The surface this binder covers is a stretch of helices on a DUF4376 domain-containing protein from Ralstonia. One side is largely nonpolar, lined with alanine, leucine and valine, while the other sets aromatic rings among charged side chains.

The target sequence is: MEYQLGSNDTVVRLDDNAIIPADPDNADYREYLAWVEAGNTAMPRSSQTSADAKSAQVTIVETAYRAAAQQPVSYMQTMFQADVASQAGVAKALVAGAPLPPDFFWLDAANRRVPMTFVQLQGLAGAMLAQRQAAFAKKTTLKERIRNAEADEDVQAVTWD

We start from a helical minibinder of 63 residues: SEDEEAVQRLKRAPLSIILEKAESEKKGDSSDEESDIKEKAANAAMAILIMSMEELKALARAL

Modelled complex:
């Protein structure tokens, strides 16, 4: 019978991969303790398993970041799309520069025409940028917490919400 | 004018960065660390494009 240390003080029984809680009233845990008292040593916690758990959690956070960074933004008393294509479109319009055509407009999230000056277009781009920067800072914080977590349960507790 | 031409030249790299990032997101083929570098670059690029004409002229002259 071979055992490996798991996360949060659990022990994994390698014959069947049973996850055994560190509970002295648990029969499997008592059997493990008896095995240790007989002079045996569990295999150390797998660093590869922890790396896989961290990689999976980073993916969850990255996915949430992309969604948060591309949510519609509030500007000029309405909502504008801020997906990557909209950001590229605003960038193209900003590079085209002033003066804008006389009846220049931008579509809001409901496809209504919003007359817009160049300064207002810069403000829309600023709203998109502010949202993206806030989401990026949050992602950076959450990824650091994942990197520094020691137990798989703590890794999985790092969520976007 | 010369100032306007210099500002247009200045905007080319920021626009390219933003457009390249948009294509990369469409494909979904960036590593975690490369993606963060691209995000920071895109943020800085948009910040340049938002600058006033006077700020852009001053930046162009400094380069």
């Amino acid at each position: 019978m071979e055992y490996q240390l798991g996360s949060n003080d659990t022990v994994v029984r390698l014959d069947d991969n049973a996850i055994i809680p560190a509970d002295p009233d648990n029969a499997d845990y008592r059997e493990y303790l008896a095995w240790v008292e007989a002079g045996n040593t569990a295999m150390p916690r797998s660093s590869q398993t922890s790396a896989d758990a961290k990689s999976a959690q980073v993916t969850i956070v990255e996915t949430a970041y992309r969604a948060a960074a591309q949510q519609p933004v509030s500007y000029m008393q309405t909502m504008f799309q801020a997906d990557v294509a909209s950001q590229a479109g605003v960038a193209k319009a900003l590079v085209a520069g002033a003066p804008l055509p006389p009846d220049f407009f931008w579509l809001d999230a409901a496809n209504r025409r919003v007359p817009m000056t160049f300064v207002q277009l810069q403000g829309l781009a600023g709203a998109m940028l502010a949202q993206r920067q806030a989401a990026f800072a949050k992602k950076t914080t959450l990824k650091e917490r994942i990197r520094n977590a020691e137990a798989d349960e703590d890794v999985q507790a790092v969520t976007w919400d | 004018s010369e100032d306007e031409e210099a500002v247009q030249r200045l905007k080319r790299a920021p626009l390219s960065i933003i457009l390249e990032k948009a294509e990369s997101e469409k494909k979904g083929d960036s590593s975690d660390e490369e993606s963060d570098i691209k995000e920071k670059a895109a943020n800085a690029a948009m910040a340049i494009l938002i600058m006033s004409m006077e700020e852009l002229k001053a930046l162009a002259r400094a380069l």

Every structure and effect on binding here is a computed estimate, plausible but never measured. Each candidate modifies the baseline, meaning the best design so far. Binder residues are spelled out in full, and three-letter names belong to the target.

## Candidate 1: position 21

We change lysine 21 to phenylalanine. In the binder's first helix, this lysine sits near another positive charge, Arg132.

Predicted binding is improved, and this becomes the baseline. The ring rests against Val84 and Arg132, and glutamate 39 also gains contact with Arg132. Trading charge repulsion for packing probably explains the gain.

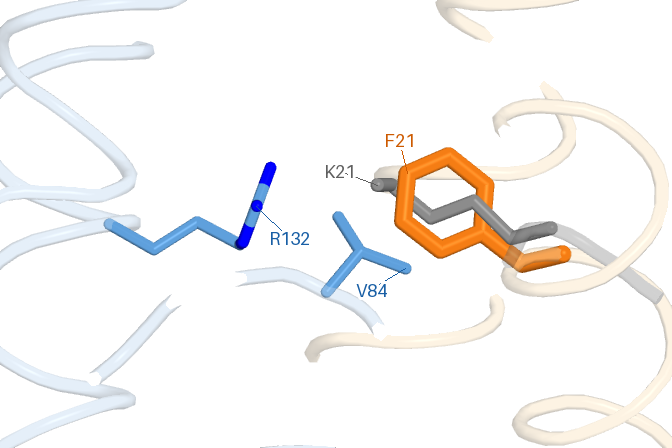
Lysine 21 to phenylalanine beside Val84 and Arg132, with the old side chain gray, the new one orange and target residues blue. These views use one predicted model apiece and draw its polar contacts as dashes; the discussion ignores those that don't recur across predictions.

## Candidate 2: positions 8, 32 and 46

Here we change glutamine 8 to methionine, aspartate 32 to tyrosine and methionine 46 to valine. The glutamine hydrogen-bonds to the Val95 backbone. In the second helix, the aspartate lies against Glu62, and the methionine touches Ala91 and Leu129.

The modelled interaction gets far weaker, so the baseline stays. No reliable bound arrangement emerges. Valine may be too short to replace methionine, but the changes cannot be judged separately.

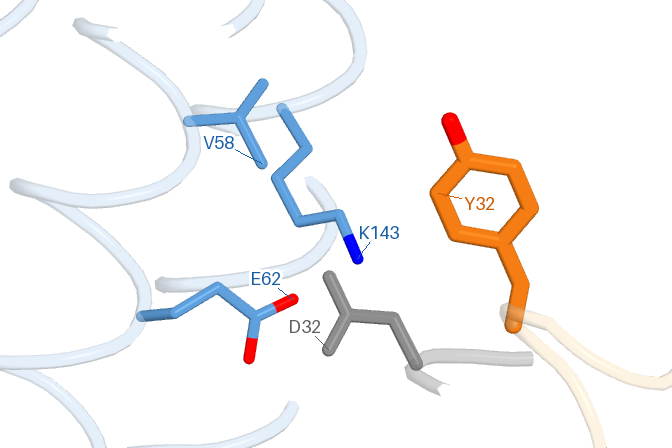
Aspartate 32 to tyrosine, overlaid on the baseline pose near Val58, Glu62 and Lys143.

## Candidate 3: positions 36, 39 and 50

Next come aspartate 36 to isoleucine, glutamate 39 to tryptophan and isoleucine 50 to tyrosine. The aspartate forms salt bridges with Lys139 and Lys143, the glutamate bonds with Tyr65 and Arg132, and the isoleucine touches Gln122 and Ala125.

Predicted binding is sharply reduced, and we keep the baseline. The binder's placement becomes uncertain, perhaps through lost salt bridges, added bulk or both.

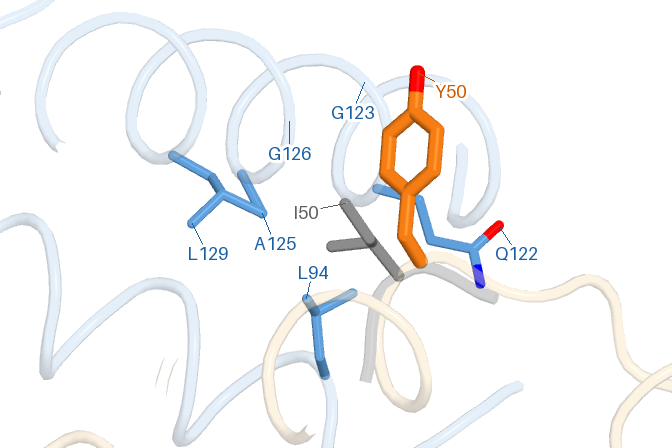
Isoleucine 50 to tyrosine near Gln122, Ala125 and Gly126.

## Candidate 4: position 43

We change asparagine 43 to glutamine, lengthening a second-helix side chain that meets Leu129 and Arg132.

Predicted binding is essentially unchanged, and the baseline stands. Glutamine keeps both contacts and also reaches Gln133, which apparently adds little.

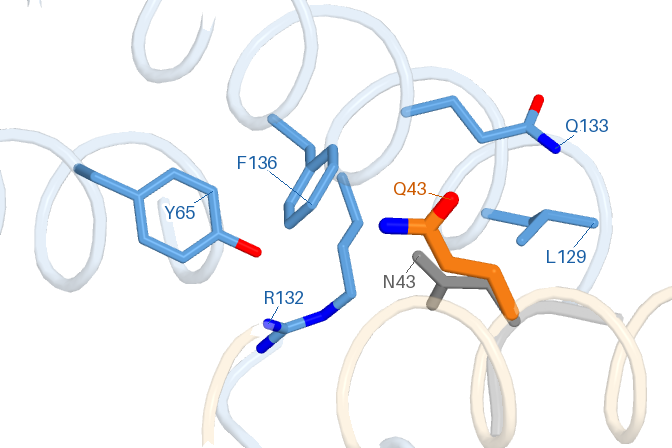
Asparagine 43 to glutamine among Leu129, Arg132 and Gln133.

## Candidate 5: position 49

Now take leucine 49 to tyrosine. Near the end of the second helix, the leucine contacts Ala91 and Val95, while its backbone hydrogen-bonds to Gln122.

The modelled interaction gets much weaker, so leucine stays. Tyrosine retains those contacts and adds Leu94, but lysine 11 loses its hold on Leu94 and Val95. The larger ring may be displacing the first helix from this patch.

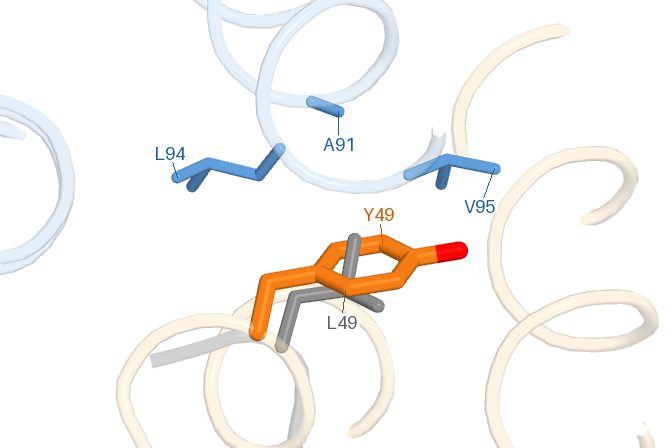
Leucine 49 to tyrosine against Ala91, Leu94 and Val95.

## Candidate 6: positions 8, 19 and 47

This candidate combines glutamine 8 to methionine, leucine 19 to valine and alanine 47 to methionine. The glutamine bonds to the Val95 backbone, the leucine meets Ala88 and Lys92, and the alanine just grazes Leu129.

Predicted binding is reduced, and none is kept. Methionine 47 settles against Leu129, but positions 8 and 19 now only brush the target, and leucine 49 loses its backbone bond to Gln122. Those losses seem to outweigh the added packing.

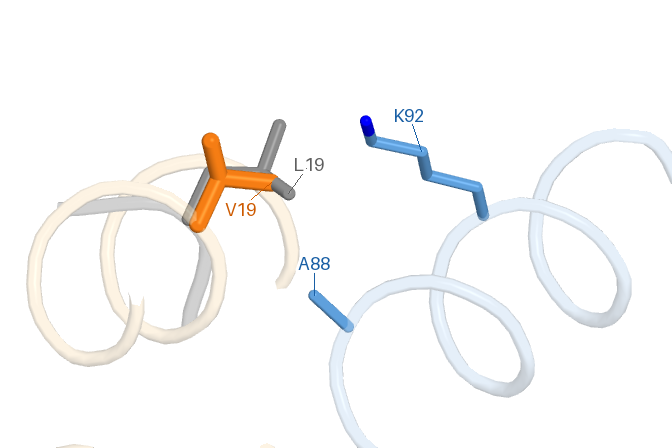
Leucine 19 to valine beside Ala88 and Lys92.

## Candidate 7: position 15

We change leucine 15 to alanine, where the first helix lies across Ala91, Lys92 and Val95.

The modelled interaction gets weaker, and we retain leucine. Alanine reaches only Val95, suggesting that this spot needs a side chain large enough to cover the patch.

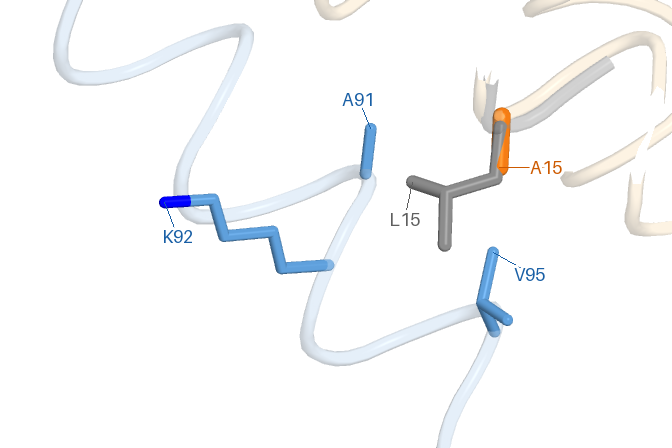
Leucine 15 to alanine facing Ala91, Lys92 and Val95.

## Candidate 8: positions 32, 39 and 43

Here we have aspartate 32 to glutamate, glutamate 39 to aspartate and asparagine 43 to glutamine. Beforehand, position 32 lies against Glu62, position 39 engages Tyr65, Arg132 and Phe136, and position 43 touches Leu129 and Arg132.

The modelled interaction gets stronger, and all three changes enter the baseline. Glutamate 32, though still near Glu62, forms a salt bridge with Lys143. Aspartate 39 keeps the same partners and adds a backbone hydrogen bond with Arg132, while glutamine 43 extends to Gln133 and Phe136. Since glutamine alone made little difference, the gain probably involves the repositioned acids or the combination.

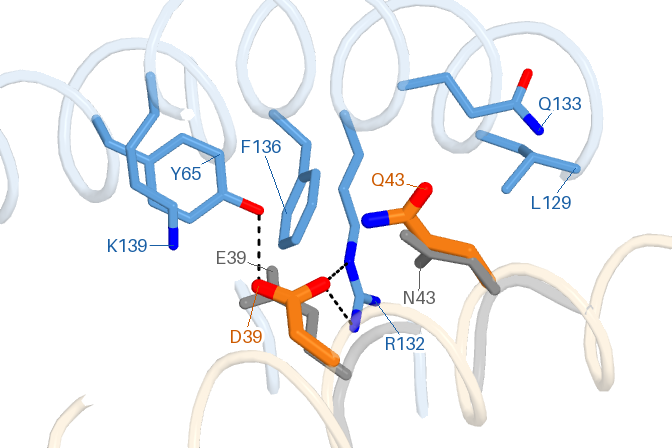
Glutamate 39 to aspartate and asparagine 43 to glutamine near Tyr65, Arg132, Gln133 and Phe136.

## Candidate 9: position 39

Consider aspartate 39 to leucine. The aspartate hydrogen-bonds to Tyr65, pairs with Arg132 and touches Phe136.

Predicted binding is reduced, so aspartate remains. Leucine lies against Arg132 and Phe136, but the hydrogen bonds and salt bridge disappear. Packing alone appears unable to replace them.

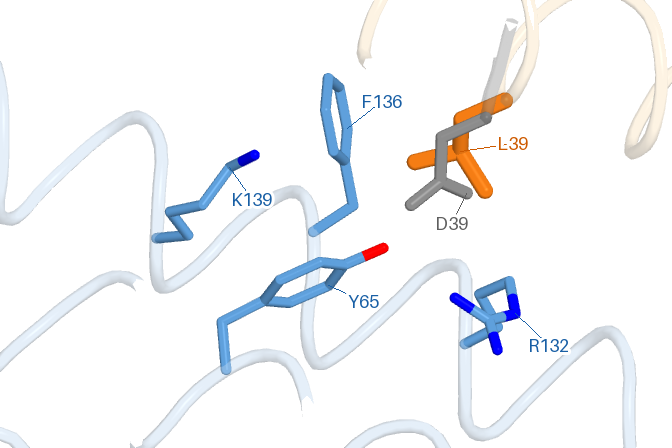
Aspartate 39 to leucine beside Tyr65, Arg132 and Phe136.

## Candidate 10: position 43

We change glutamine 43 to methionine, at a site bordered by Leu129, Arg132, Gln133 and Phe136.

The modelled interaction holds about steady, and glutamine stays. Methionine meets the same residues, so the amide group seems dispensable here.

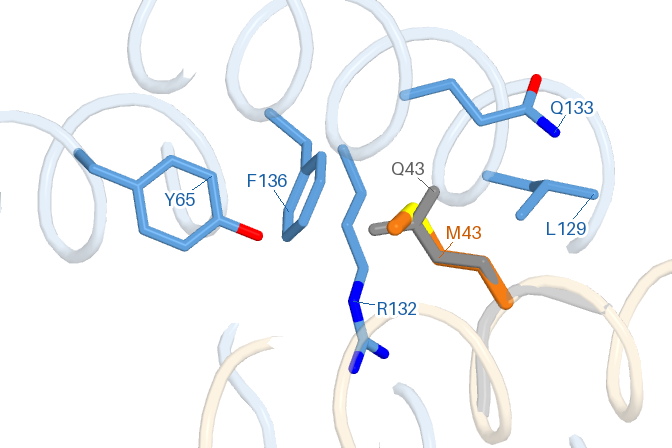
Glutamine 43 to methionine among Leu129, Arg132, Gln133 and Phe136.

## Candidate 11: position 40

Changing lysine 40 to glutamate reverses the charge of a second-helix residue resting on Phe136.

Predicted binding is about the same, leaving the baseline in place. Glutamate also rests on the ring, suggesting a contact made by the side chain's carbons, whatever its charge.

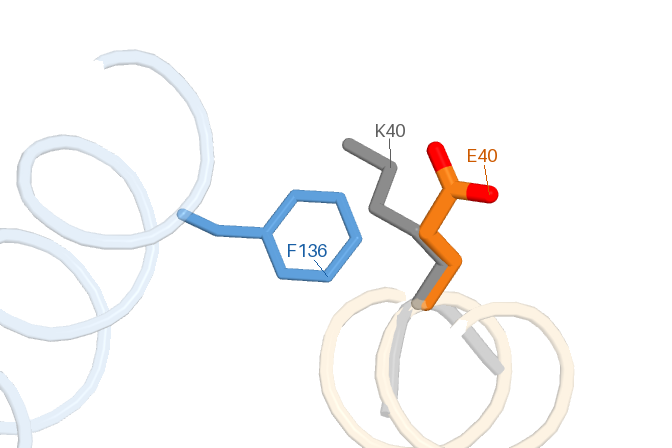
Lysine 40 to glutamate next to Phe136.

## Candidate 12: positions 46, 49 and 51

We combine methionine 46 to glutamine, leucine 49 to phenylalanine and methionine 51 to leucine. Together, the first two cover Ala91, Leu94, Val95 and Leu129. The third, in a loop, bonds to Gln122 through its backbone.

Predicted binding is greatly reduced, and the changes are dropped. There is no trustworthy pose to inspect. Polarity at 46 and bulk at 49 are both plausible causes, the latter echoing the tyrosine in candidate 5.

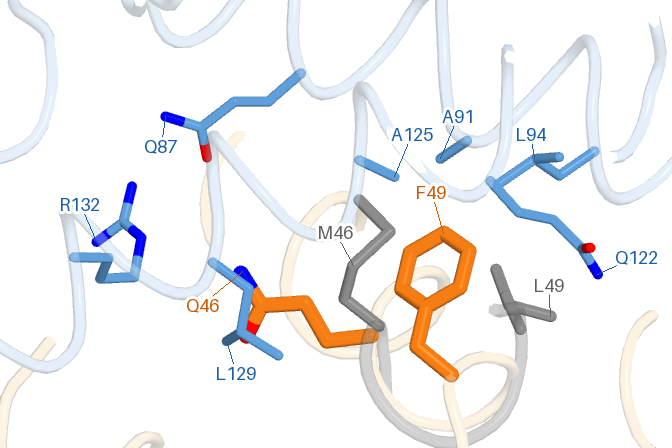
Leucine 49 to phenylalanine and methionine 46 to glutamine near Ala91, Leu94 and Leu129.

## Candidate 13: positions 11, 36 and 50

Next are lysine 11 to glutamate, aspartate 36 to threonine and isoleucine 50 to leucine. The lysine bonds to the Leu94 backbone, the aspartate pairs with Lys139 and Lys143, and the isoleucine meets Gln122 and Ala125.

We keep the baseline, because the modelled interaction gets far weaker. The binder cannot be placed with confidence. Glutamate cannot donate lysine's hydrogen bond, and threonine cannot form salt bridges, so either might contribute.

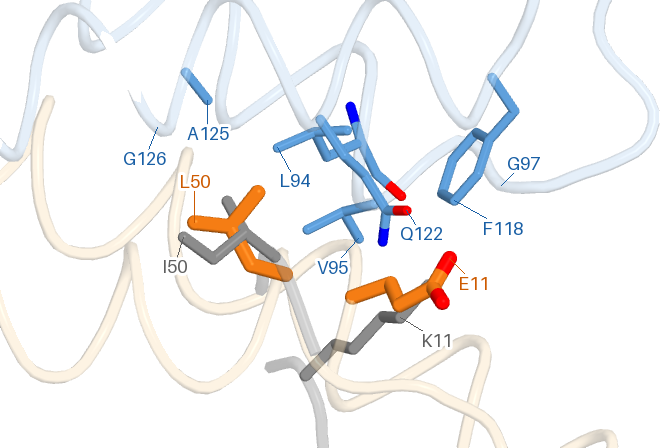
Isoleucine 50 to leucine and lysine 11 to glutamate, overlaid on the baseline pose near Leu94, Val95, Gln122 and Ala125.

## Candidate 14: positions 19, 39 and 51

This set is leucine 19 to valine, aspartate 39 to asparagine and methionine 51 to phenylalanine. The leucine touches Lys92, the aspartate bonds with Tyr65 and Arg132, and the methionine's backbone bonds to Gln122.

Predicted binding is strongly reduced, and nothing carries forward. The bound geometry is uncertain. Losing the charge at 39 may contribute, as with leucine there, though the other changes could share the blame.

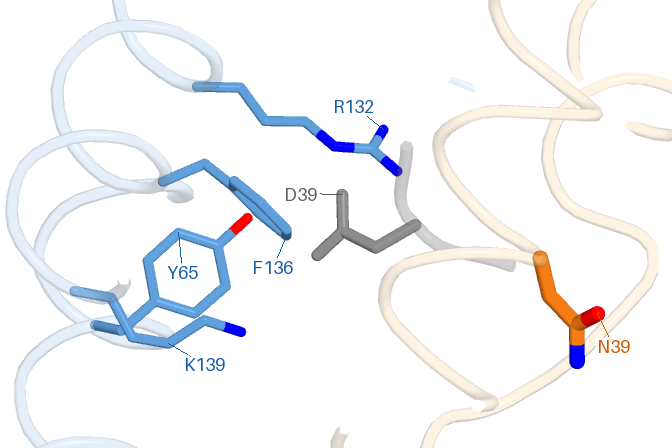
Aspartate 39 to asparagine, overlaid on the baseline pose beside Tyr65, Arg132 and Phe136.

## Candidate 15: position 46

We change methionine 46 to asparagine. The methionine spans Ala91 and Leu129.

The modelled interaction gets much weaker, so methionine stays. No dependable complex is predicted. A short polar side chain probably cannot bridge these nonpolar residues, which also fits the candidates carrying valine, which is short, or glutamine, which is polar.

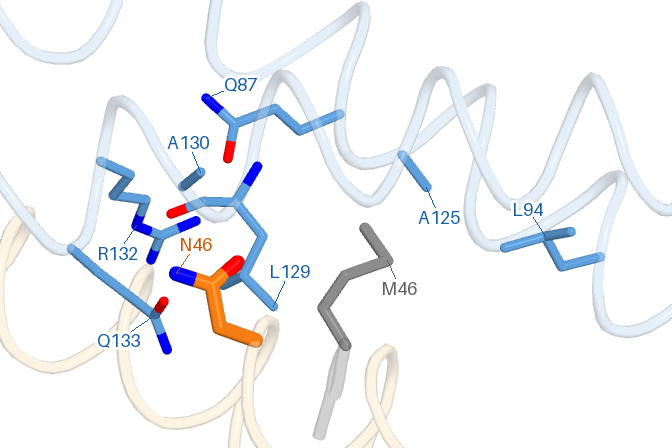
Methionine 46 to asparagine, overlaid on the baseline pose near Gln87, Leu94 and Leu129.

## Candidate 16: position 47

Now we see alanine 47 to methionine alone. The alanine scarcely reaches Leu129.

Predicted binding is effectively unchanged, and we keep alanine. Methionine makes fuller contact with Leu129, but extra packing here seems to count for little.

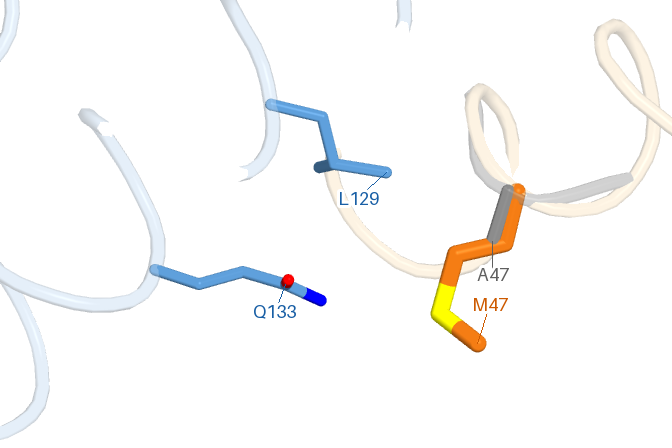
Alanine 47 to methionine beside Leu129 and Gln133.

## Candidate 17: position 19

Changing leucine 19 to isoleucine shifts the branch point of a first-helix side chain lying against Lys92.

The modelled interaction is much the same, and the baseline holds. Isoleucine also meets Lys92, so either shape apparently serves.

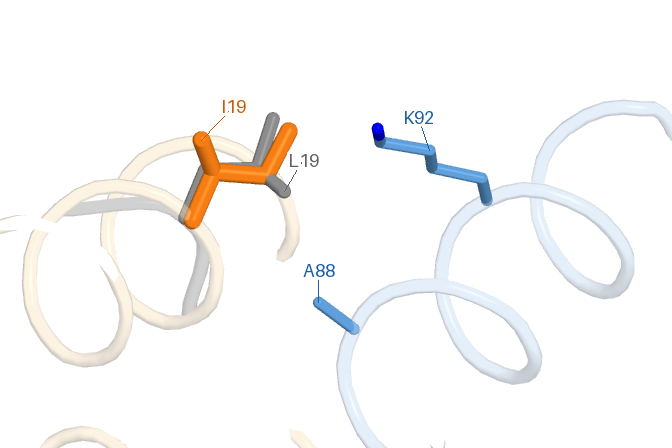
Leucine 19 to isoleucine near Ala88 and Lys92.

## Candidate 18: position 8

We change glutamine 8 to leucine, replacing the amide that hydrogen-bonds to the Val95 backbone.

Predicted binding hardly moves, and glutamine remains. Leucine only skims Val95, which suggests that the hydrogen bond contributes little.

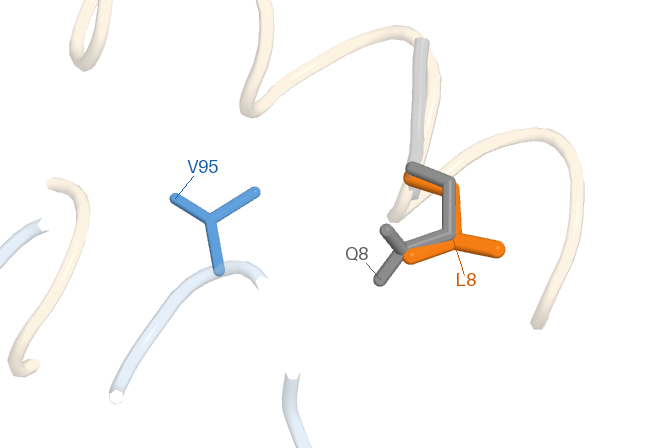
Glutamine 8 to leucine next to Val95.

## The design and its target

The best design overall is candidate 8, with improved predicted binding over the start. It carries lysine 21 to phenylalanine, aspartate 32 to glutamate, glutamate 39 to aspartate and asparagine 43 to glutamine.

Its sequence is: SEDEEAVQRLKRAPLSIILEFAESEKKGDSSEEESDIKDKAAQAAMAILIMSMEELKALARAL

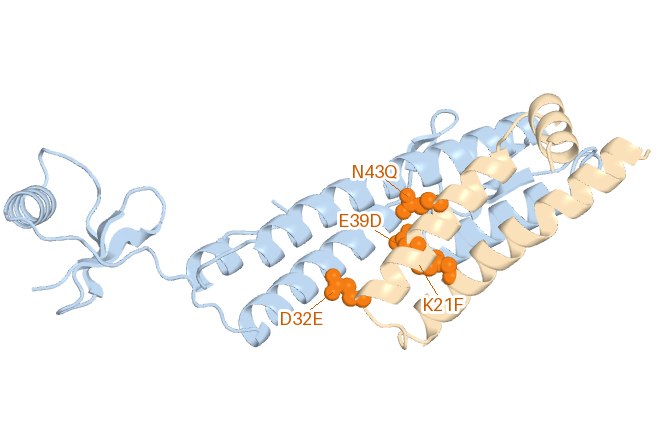
The whole final complex, with the target pale blue, the binder pale orange and side chains that differ from the start as orange spheres.

So what does this target want? Across Ala91, Leu94, Val95 and Leu129, the predictions favor well-fitted nonpolar side chains: leucine 15, methionine 46 and leucine 49. Beside Arg132, they favor phenylalanine over lysine at binder position 21, and an acid at 39 that also bonds to Tyr65. Acids at 32 and 36 complement the Lys139 and Lys143 patch, although neither is tested alone. Binder positions 8, 19, 40, 43 and 47 tolerate the single changes tried.

The predictions argue against shrinking position 15, putting a short polar residue at 46, placing a bulky ring like tyrosine at 49, or removing the acid at 39.